The target is a bacterial VRR-NUC domain-containing protein.

Target sequence: MPKKKKPLIPLLPEVMDFRLANDERLEKKIQSDIMKYLKSVPYSSFAKIAQGPWSKDGVSDIVGCFYGRSVVMEVKRKTTEPTALQATYLNDNVKARGFSAVVRSVPDAKEVIRRIWFQIRNEI

Starting nanobody, numbered sequentially along the chain: QVQLVESGGGLAKPGGSLRLSCVATGTISGNIAIGWYRQAPGKDRELVAEIYSTGIKIYADSVKGRFTISRDDAKNAVYLQMSDLKSEDTAVYYCNIERFTPTGRGFDLTDYWGQGTRVTVSS

Computed backbone of the complex, before any changes:
Amino acid sequence: MPKKKKPLIPLLPEVMDFRLANDERLEKKIQSDIMKYLKSVPYSSFAKIAQGPWSKDGVSDIVGCFYGRSVVMEVKRKTTEPTALQATYLNDNVKARGFSAVVRSVPDAKEVIRRIWFQIRNEI
Amino acid sequence: QVQLVESGGGLAKPGGSLRLSCVATGTISGNIAIGWYRQAPGKDRELVAEIYSTGIKIYADSVKGRFTISRDDAKNAVYLQMSDLKSEDTAVYYCNIERFTPTGRGFDLTDYWGQGTRVTVSS
């Protein structure tokens, strides 16, 4: 029987969590396409976090900045949620006044950038 | 400035087909994504399909397998081929371009929307 997993730690309200489209591909393919979109965003610098023996647990899949603001994105499939460690990382970035999101498709990542820009446009 | 003109809407029977066109006046080169949205009476505007400059195509779940988006950059045009139309596809369809445009000090995020083309599917 498939097992629904819920985060052990609820996401703070400031964490953006989108399902604007249904992308049923593997998580790695979704992540790759999100990175392609993000590379086209001006005044940004994003990196995909490589998994390795020195990787920090819970760090979001995509980390970077946009107009000097910290932005982290956890990539999930439609039916999955961040783990407790991932949720903690996302929440901590918001507490540090950064932007955090859960994204499941390229339209979700596009919406994250749109909302950040509209929030900061009068400060920049 | 970019202006968008949609065409190709109209009346169709269930199971029928329509092809929507969106032609831009002005340059659309460098656009990241061009999309079709729709708004049915009393509902919020919703994404139907997007096509990215990389060739990535994204569809709403409700239209997958029935609708196909394409672009022709030489003609400054984006198309939505709609097949197997259903009554729930009845809406005003809007073309949208979202892009960052240079401002001398940076970039602005600019949305361009057409006026829409009505699609009615009635049994």

Every structure and every verdict on binding here comes from a computed prediction, not a measurement.

## Design 1: positions 100 and 108

Problem: What do Phe100Lys and Asp108Phe do in the binder's CDR3?

Solution: Predicted affinity decreases, so the starting design remains the baseline. Phe100 packs against target Val41, Pro42 and Ile113, while Asp108 only grazes target Trp117. The variant cannot be placed reliably. A charged lysine plausibly suits that hydrophobic patch poorly, but either mutation could be responsible.

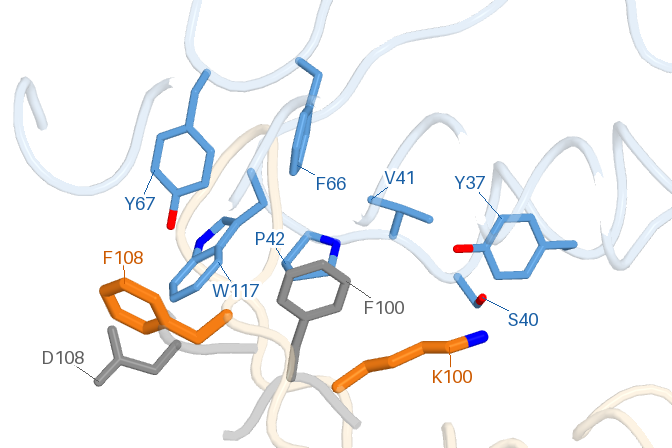
Phe100Lys and Asp108Phe overlaid on the earlier pose near target Val41, Pro42 and Trp117, with old side chains gray, new ones orange and target residues blue. Only one of the repeated predictions is pictured each time, with dashes for its possible hydrogen bonds; the discussion ignores those that don't recur across predictions.

## Design 2: position 109

Problem: How does Leu109Tyr in CDR3 fare?

Solution: Predicted binding is essentially unchanged, and the baseline stays. Tyrosine keeps leucine's packing on target Arg114 and Trp117 and also reaches Phe118. Binder Asp111, however, loses its salt bridge to target Arg114, which may cancel the gain.

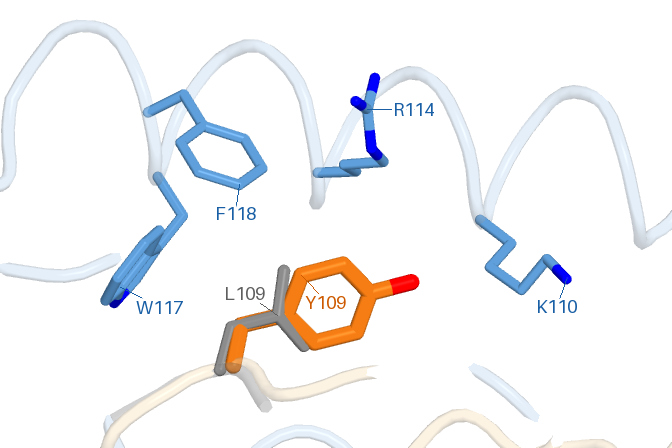
Leu109Tyr beside target Arg114, Trp117 and Phe118.

## Design 3: position 58

Problem: What follows from Ile58Val in CDR2?

Solution: The mutation is computed to be favorable and joins the baseline. Isoleucine packs on target Pro107; valine touches both Pro107 and Ala21, and binder Lys64 gains packing on target Asn22. The shorter side chain may let this edge of the binder settle closer.

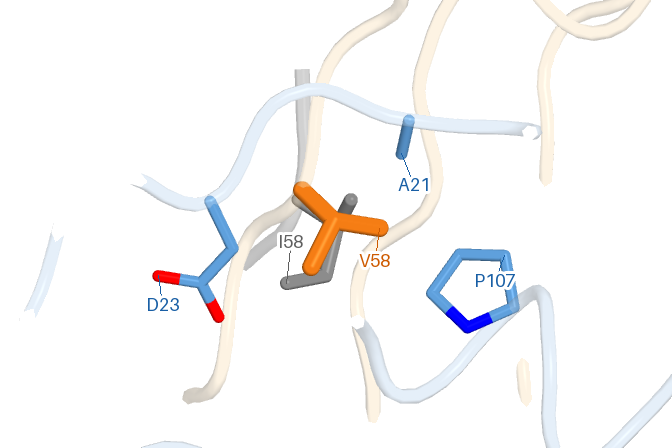
Ile58Val with target Ala21, Asp23 and Pro107.

## Design 4: position 107

Problem: What is the effect of Phe107Leu in CDR3?

Solution: Computed binding goes down, and the mutation is dropped. Leucine keeps phenylalanine's contacts with target Pro42 and Tyr43 and adds Phe66 and Trp117, while its backbone hydrogen bond moves from target Tyr67 to Trp117. Binder Phe100 loses target Val41, and binder Asp61 nears the like-charged target Glu24. These rearrangements may outweigh the added packing.

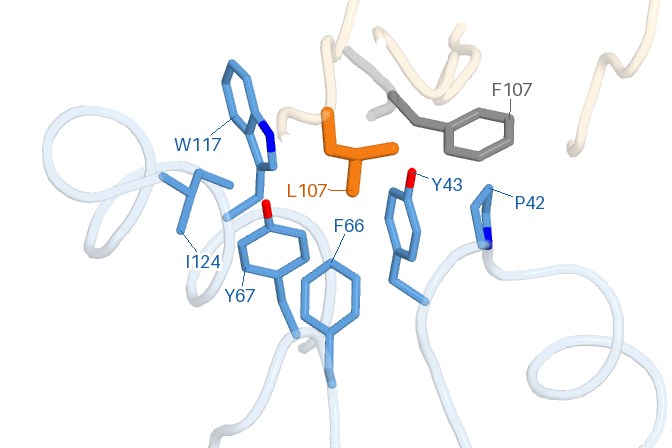
Phe107Leu among target Pro42, Tyr43, Phe66, Tyr67 and Trp117.

## Design 5: positions 52, 56 and 105

Problem: What happens with Tyr52Val and Ile56Arg in CDR2, plus Arg105Glu in CDR3?

Solution: The calculation strongly disfavors the set, which is discarded. In the baseline, Tyr52 rests on target Val106, Ile56 rests on target Asp33, and Arg105 brushes target Tyr43. No dependable pose emerges. Lost CDR2 packing is a possible cause, but the three effects cannot be separated.

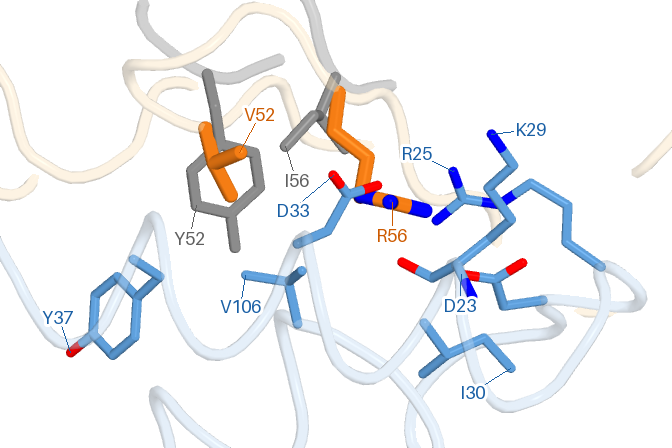
Tyr52Val and Ile56Arg overlaid on the earlier pose near target Asp33, Tyr37 and Val106.

## Design 6: position 106

Problem: Does Gly106Asp in CDR3 make a difference?

Solution: Predicted affinity holds about level, so glycine stays. Glycine scarcely meets target Tyr43 and Tyr67, whereas aspartate packs against Tyr67 and hydrogen-bonds to it. Binder Phe107 loses its backbone bond to that same tyrosine, so one bond apparently just replaces another.

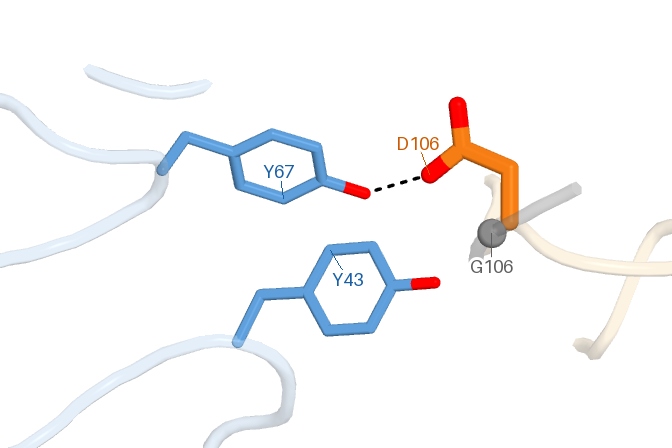
Gly106Asp next to target Tyr43 and Tyr67.

## Design 7: positions 59, 109 and 111

Problem: How do Tyr59Val in CDR2 and Leu109Asn and Asp111Glu in CDR3 fare together?

Solution: Predicted binding is greatly reduced, and none is kept. Baseline Tyr59 bonds to target Asn22 backbone to backbone, Leu109 packs on target Arg114 and Trp117, and Asp111 forms a salt bridge with that arginine. The variant's placement is uncertain. Small, polar asparagine may replace leucine's packing badly, though it is not tested alone.

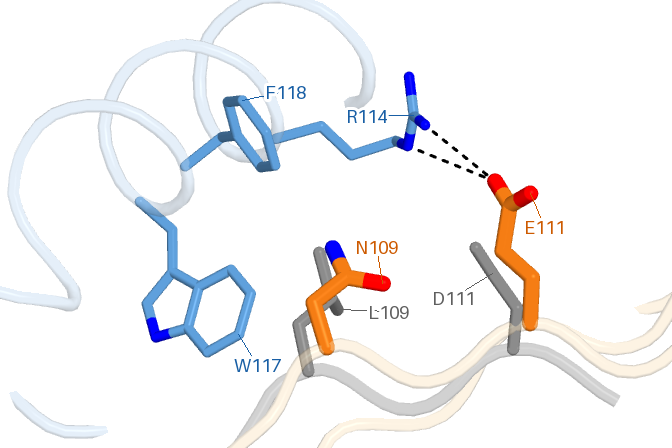
Leu109Asn and Asp111Glu near target Arg114, Trp117 and Phe118.

## Design 8: position 52

Problem: What does Tyr52Arg do in CDR2?

Solution: Computed binding goes down sharply, so tyrosine stays. Tyr52 packs on target Val106, and with arginine there is no trustworthy pose. Together with design 5, this suggests the site needs a broad ring that neither valine nor a flexible, charged chain can replace.

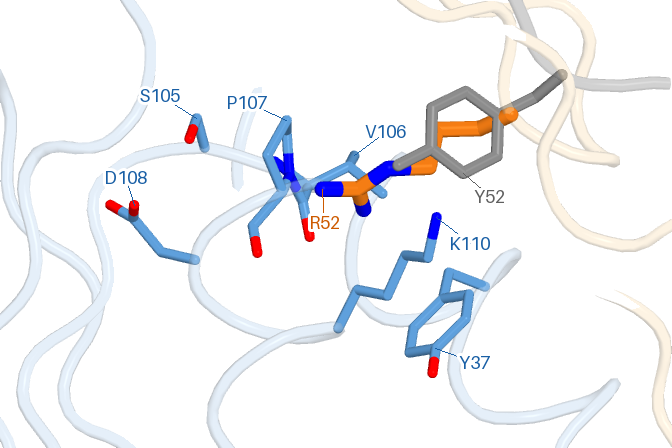
Tyr52Arg overlaid on the earlier pose near target Tyr37, Val106, Pro107 and Lys110.

## Design 9: positions 31 and 109

Problem: What comes of Asn31Ser in CDR1 with Leu109Val in CDR3?

Solution: The pair is computed to be unfavorable and is set aside. Asn31 has no consistent target contact, while Leu109 lies against target Arg114 and Trp117. The new complex is not modelled with confidence. Valine, shorter and branched next to the backbone, is the likelier culprit, though this is unproven.

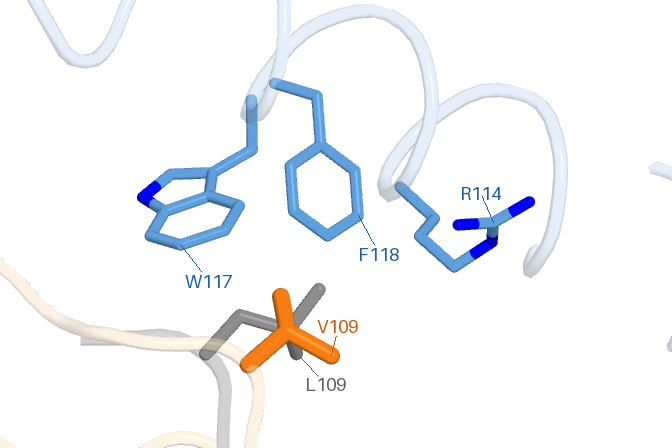
Leu109Val beside target Arg114, Trp117 and Phe118.

## Design 10: position 31

Problem: How does Asn31Thr in CDR1 compare with the baseline?

Solution: Predicted binding is about the same, and asparagine is retained. Neither residue touches the target steadily, which probably explains why exchanging these small polar side chains matters little.

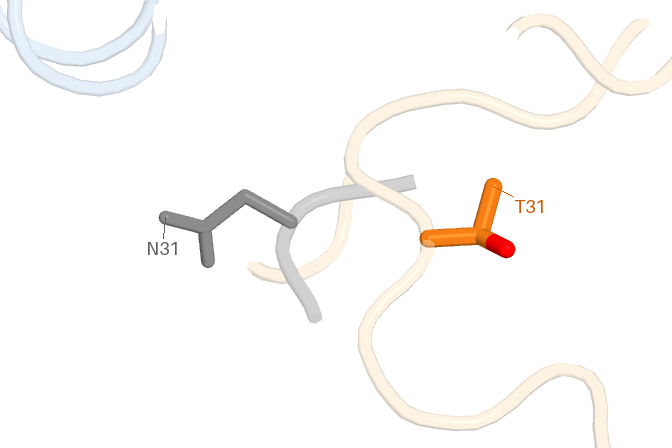
Asn31Thr, with the old binder overlaid on the new pose and no target residue close enough to draw.

## Design 11: positions 54, 98 and 107

Problem: What results from Thr54Pro in CDR2 with Glu98Leu and Phe107Leu in CDR3?

Solution: Predicted affinity increases, and all three enter the baseline. Pro54 packs on target Lys36, where threonine had no steady contact. Leu98 gives up glutamate's salt bridge to target Arg114 but still packs on Lys110, whose long hydrocarbon stem can suit a nonpolar partner. Leu107 keeps target Tyr43 while losing Pro42 and the backbone bond to Tyr67.

The pose shifts: binder Ala33 and framework Tyr37 engage target Lys110, and binder Tyr52 gains the target's Tyr37, while some contacts with target Asn22 disappear. Since Phe107Leu alone is disfavored, the gain presumably depends on the other mutations or the new pose.

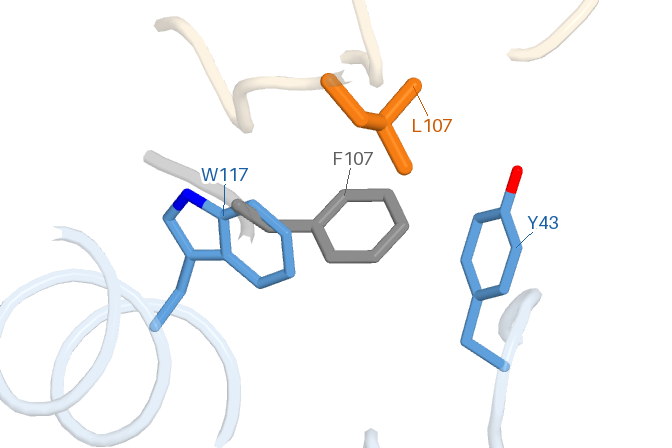
Phe107Leu near target Tyr43 and Trp117, with the old binder overlaid on the new pose.

## Design 12: position 109

Problem: What is the effect of Leu109Ile in CDR3?

Solution: The mutation is strongly disfavored by the calculation, so leucine stays. Leu109 now packs on target Ile113 and Trp117. Isoleucine keeps Trp117 but trades Ile113 for Phe66, and binder Phe100 loses target Tyr43. Branching beside the backbone may disturb the loop, although these modest contact changes hardly explain so large a drop.

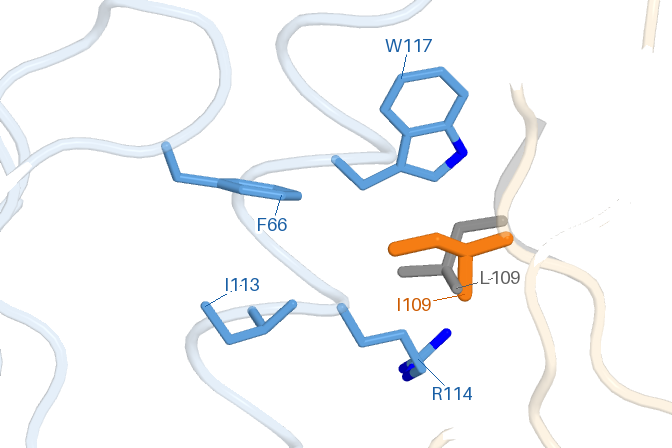
Leu109Ile among target Phe66, Ile113, Arg114 and Trp117.

## Design 13: positions 98 and 109

Problem: What happens when Leu98Phe accompanies Leu109Ile in CDR3?

Solution: Predicted binding is reduced, leaving the baseline in place. Phe98 adds target Arg114 to leucine's contact with Lys110. Ile109 holds target Trp117 but loses Ile113, and binder Ser53 loses its hydrogen bonds to target Ser40. The drop is smaller than with Leu109Ile alone, so phenylalanine may partly compensate.

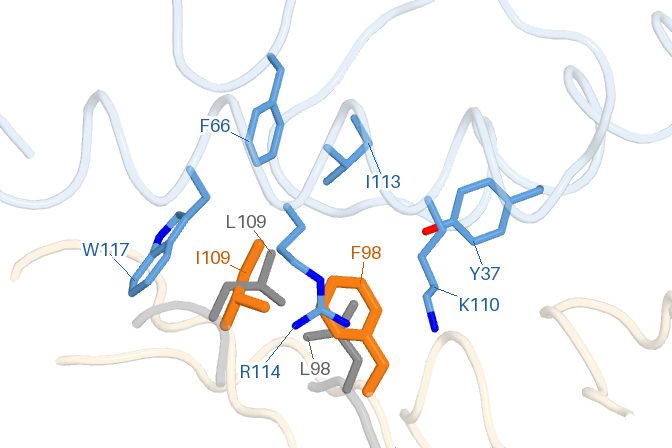
Leu98Phe and Leu109Ile near target Lys110, Ile113, Arg114 and Trp117.

## Design 14: positions 96 and 107

Problem: How do Asn96Trp and Leu107Tyr in CDR3 fare?

Solution: Predicted affinity decreases steeply, and both are dropped. Asn96 only skims target Lys110, and Leu107 packs on target Tyr43. The variant has no convincing pose. Both replacements are bulkier and might crowd the interface, but neither can be singled out.

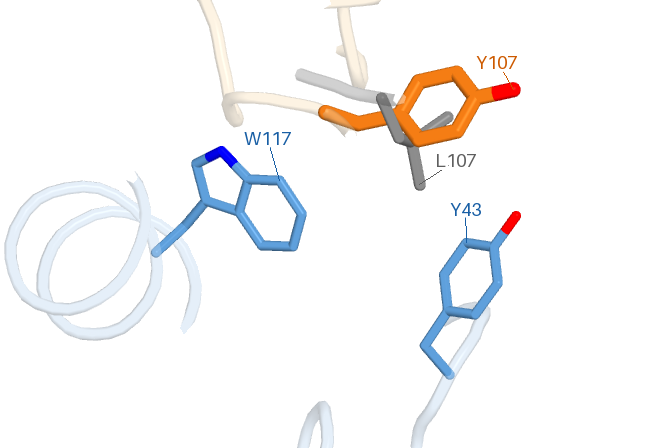
Leu107Tyr overlaid on the earlier pose near target Tyr43 and Trp117.

## Design 15: positions 30, 98 and 109

Problem: What does Gly30Ser in CDR1 do alongside Leu98Glu and Leu109Ile in CDR3?

Solution: The combination is computed to be highly unfavorable and is not adopted. Gly30 has no lasting target contact, Leu98 packs on target Lys110, and Leu109 on target Ile113 and Trp117. No reliable complex is found. Leu109Ile alone causes a comparable predicted loss, so little can be inferred about the other two.

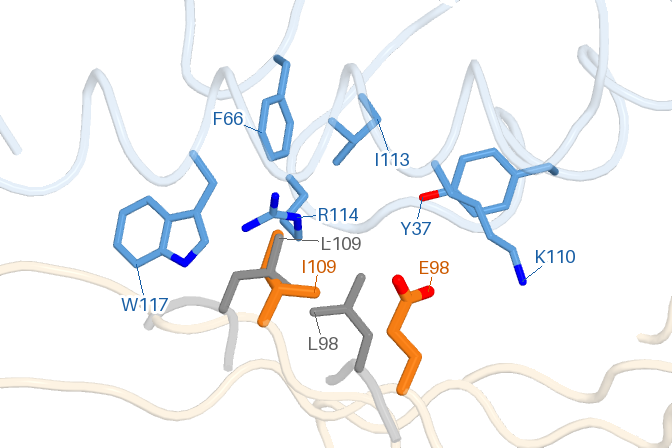
Leu98Glu and Leu109Ile beside target Lys110, Ile113, Arg114 and Trp117.

## Design 16: positions 34 and 107

Problem: What follows from Ile34Met in CDR1 with Leu107Pro in CDR3?

Solution: Computed binding goes up, and both are kept. Neither residue at position 34 contacts the target steadily. Pro107 retains leucine's packing on target Tyr43 and adds Tyr67, and binder Leu98 reaches target Arg114, though binder Ser53 loses its bonds to target Ser40. Proline may stiffen the loop and sit well against aromatic rings, but methionine could contribute indirectly.

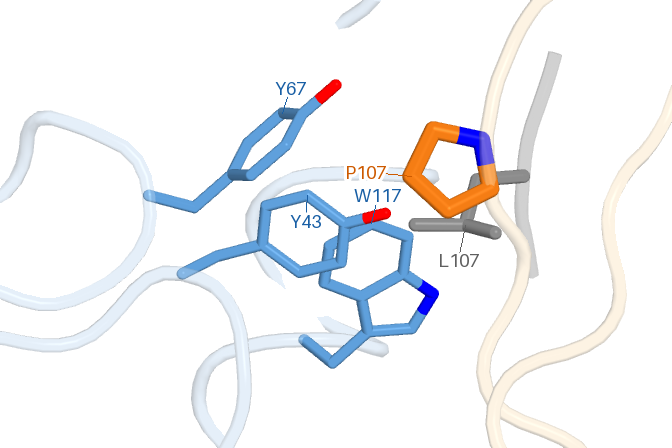
Leu107Pro with target Tyr43, Tyr67 and Trp117.

## What the target wants

Design 16 is the best overall, carrying Ile34Met, Thr54Pro, Ile58Val, Glu98Leu and Phe107Pro. Its predicted binding is greatly improved over the start, and its interface is modelled with moderate confidence.

Final sequence: QVQLVESGGGLAKPGGSLRLSCVATGTISGNIAMGWYRQAPGKDRELVAEIYSPGIKVYADSVKGRFTISRDDAKNAVYLQMSDLKSEDTAVYYCNILRFTPTGRGPDLTDYWGQGTRVTVSS

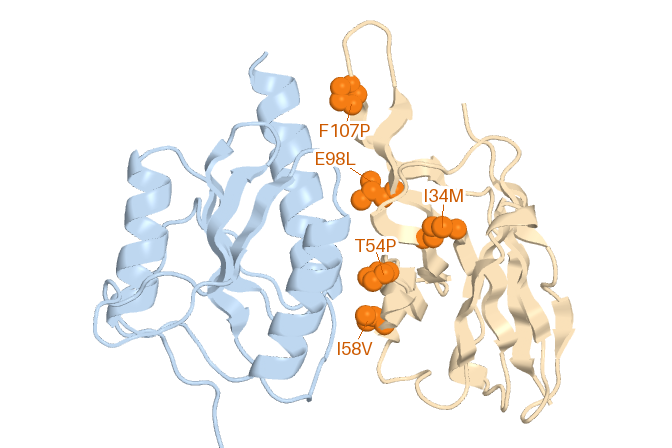
The final complex, with the target pale blue, the binder pale orange and side chains that differ from the start as orange spheres.

The predictions favor nonpolar packing supported by salt bridges. In CDR2, they favor aromatic Tyr52 against target Tyr37, Val106, Pro107 and Lys110, and compact Val58 against target Pro107. In CDR3, Phe100 covers target Pro42, Tyr43, Phe66 and Trp117, and Leu109 also packs on that tryptophan. Binder Pro54, Leu98 and Pro107 add hydrophobic contacts, though each is favored only as part of a combination. Binder Glu50, Asp108 and Asp111 supply acidic partners for target Lys110, Arg121 and Arg114, respectively.

The calculations argue against arginine at binder position 52 and isoleucine at 109. Valine at 52, lysine at 100, and valine or asparagine at 109 are suspect too, but appear only alongside other mutations. Extra contacts bring little predicted benefit when they displace existing bonds.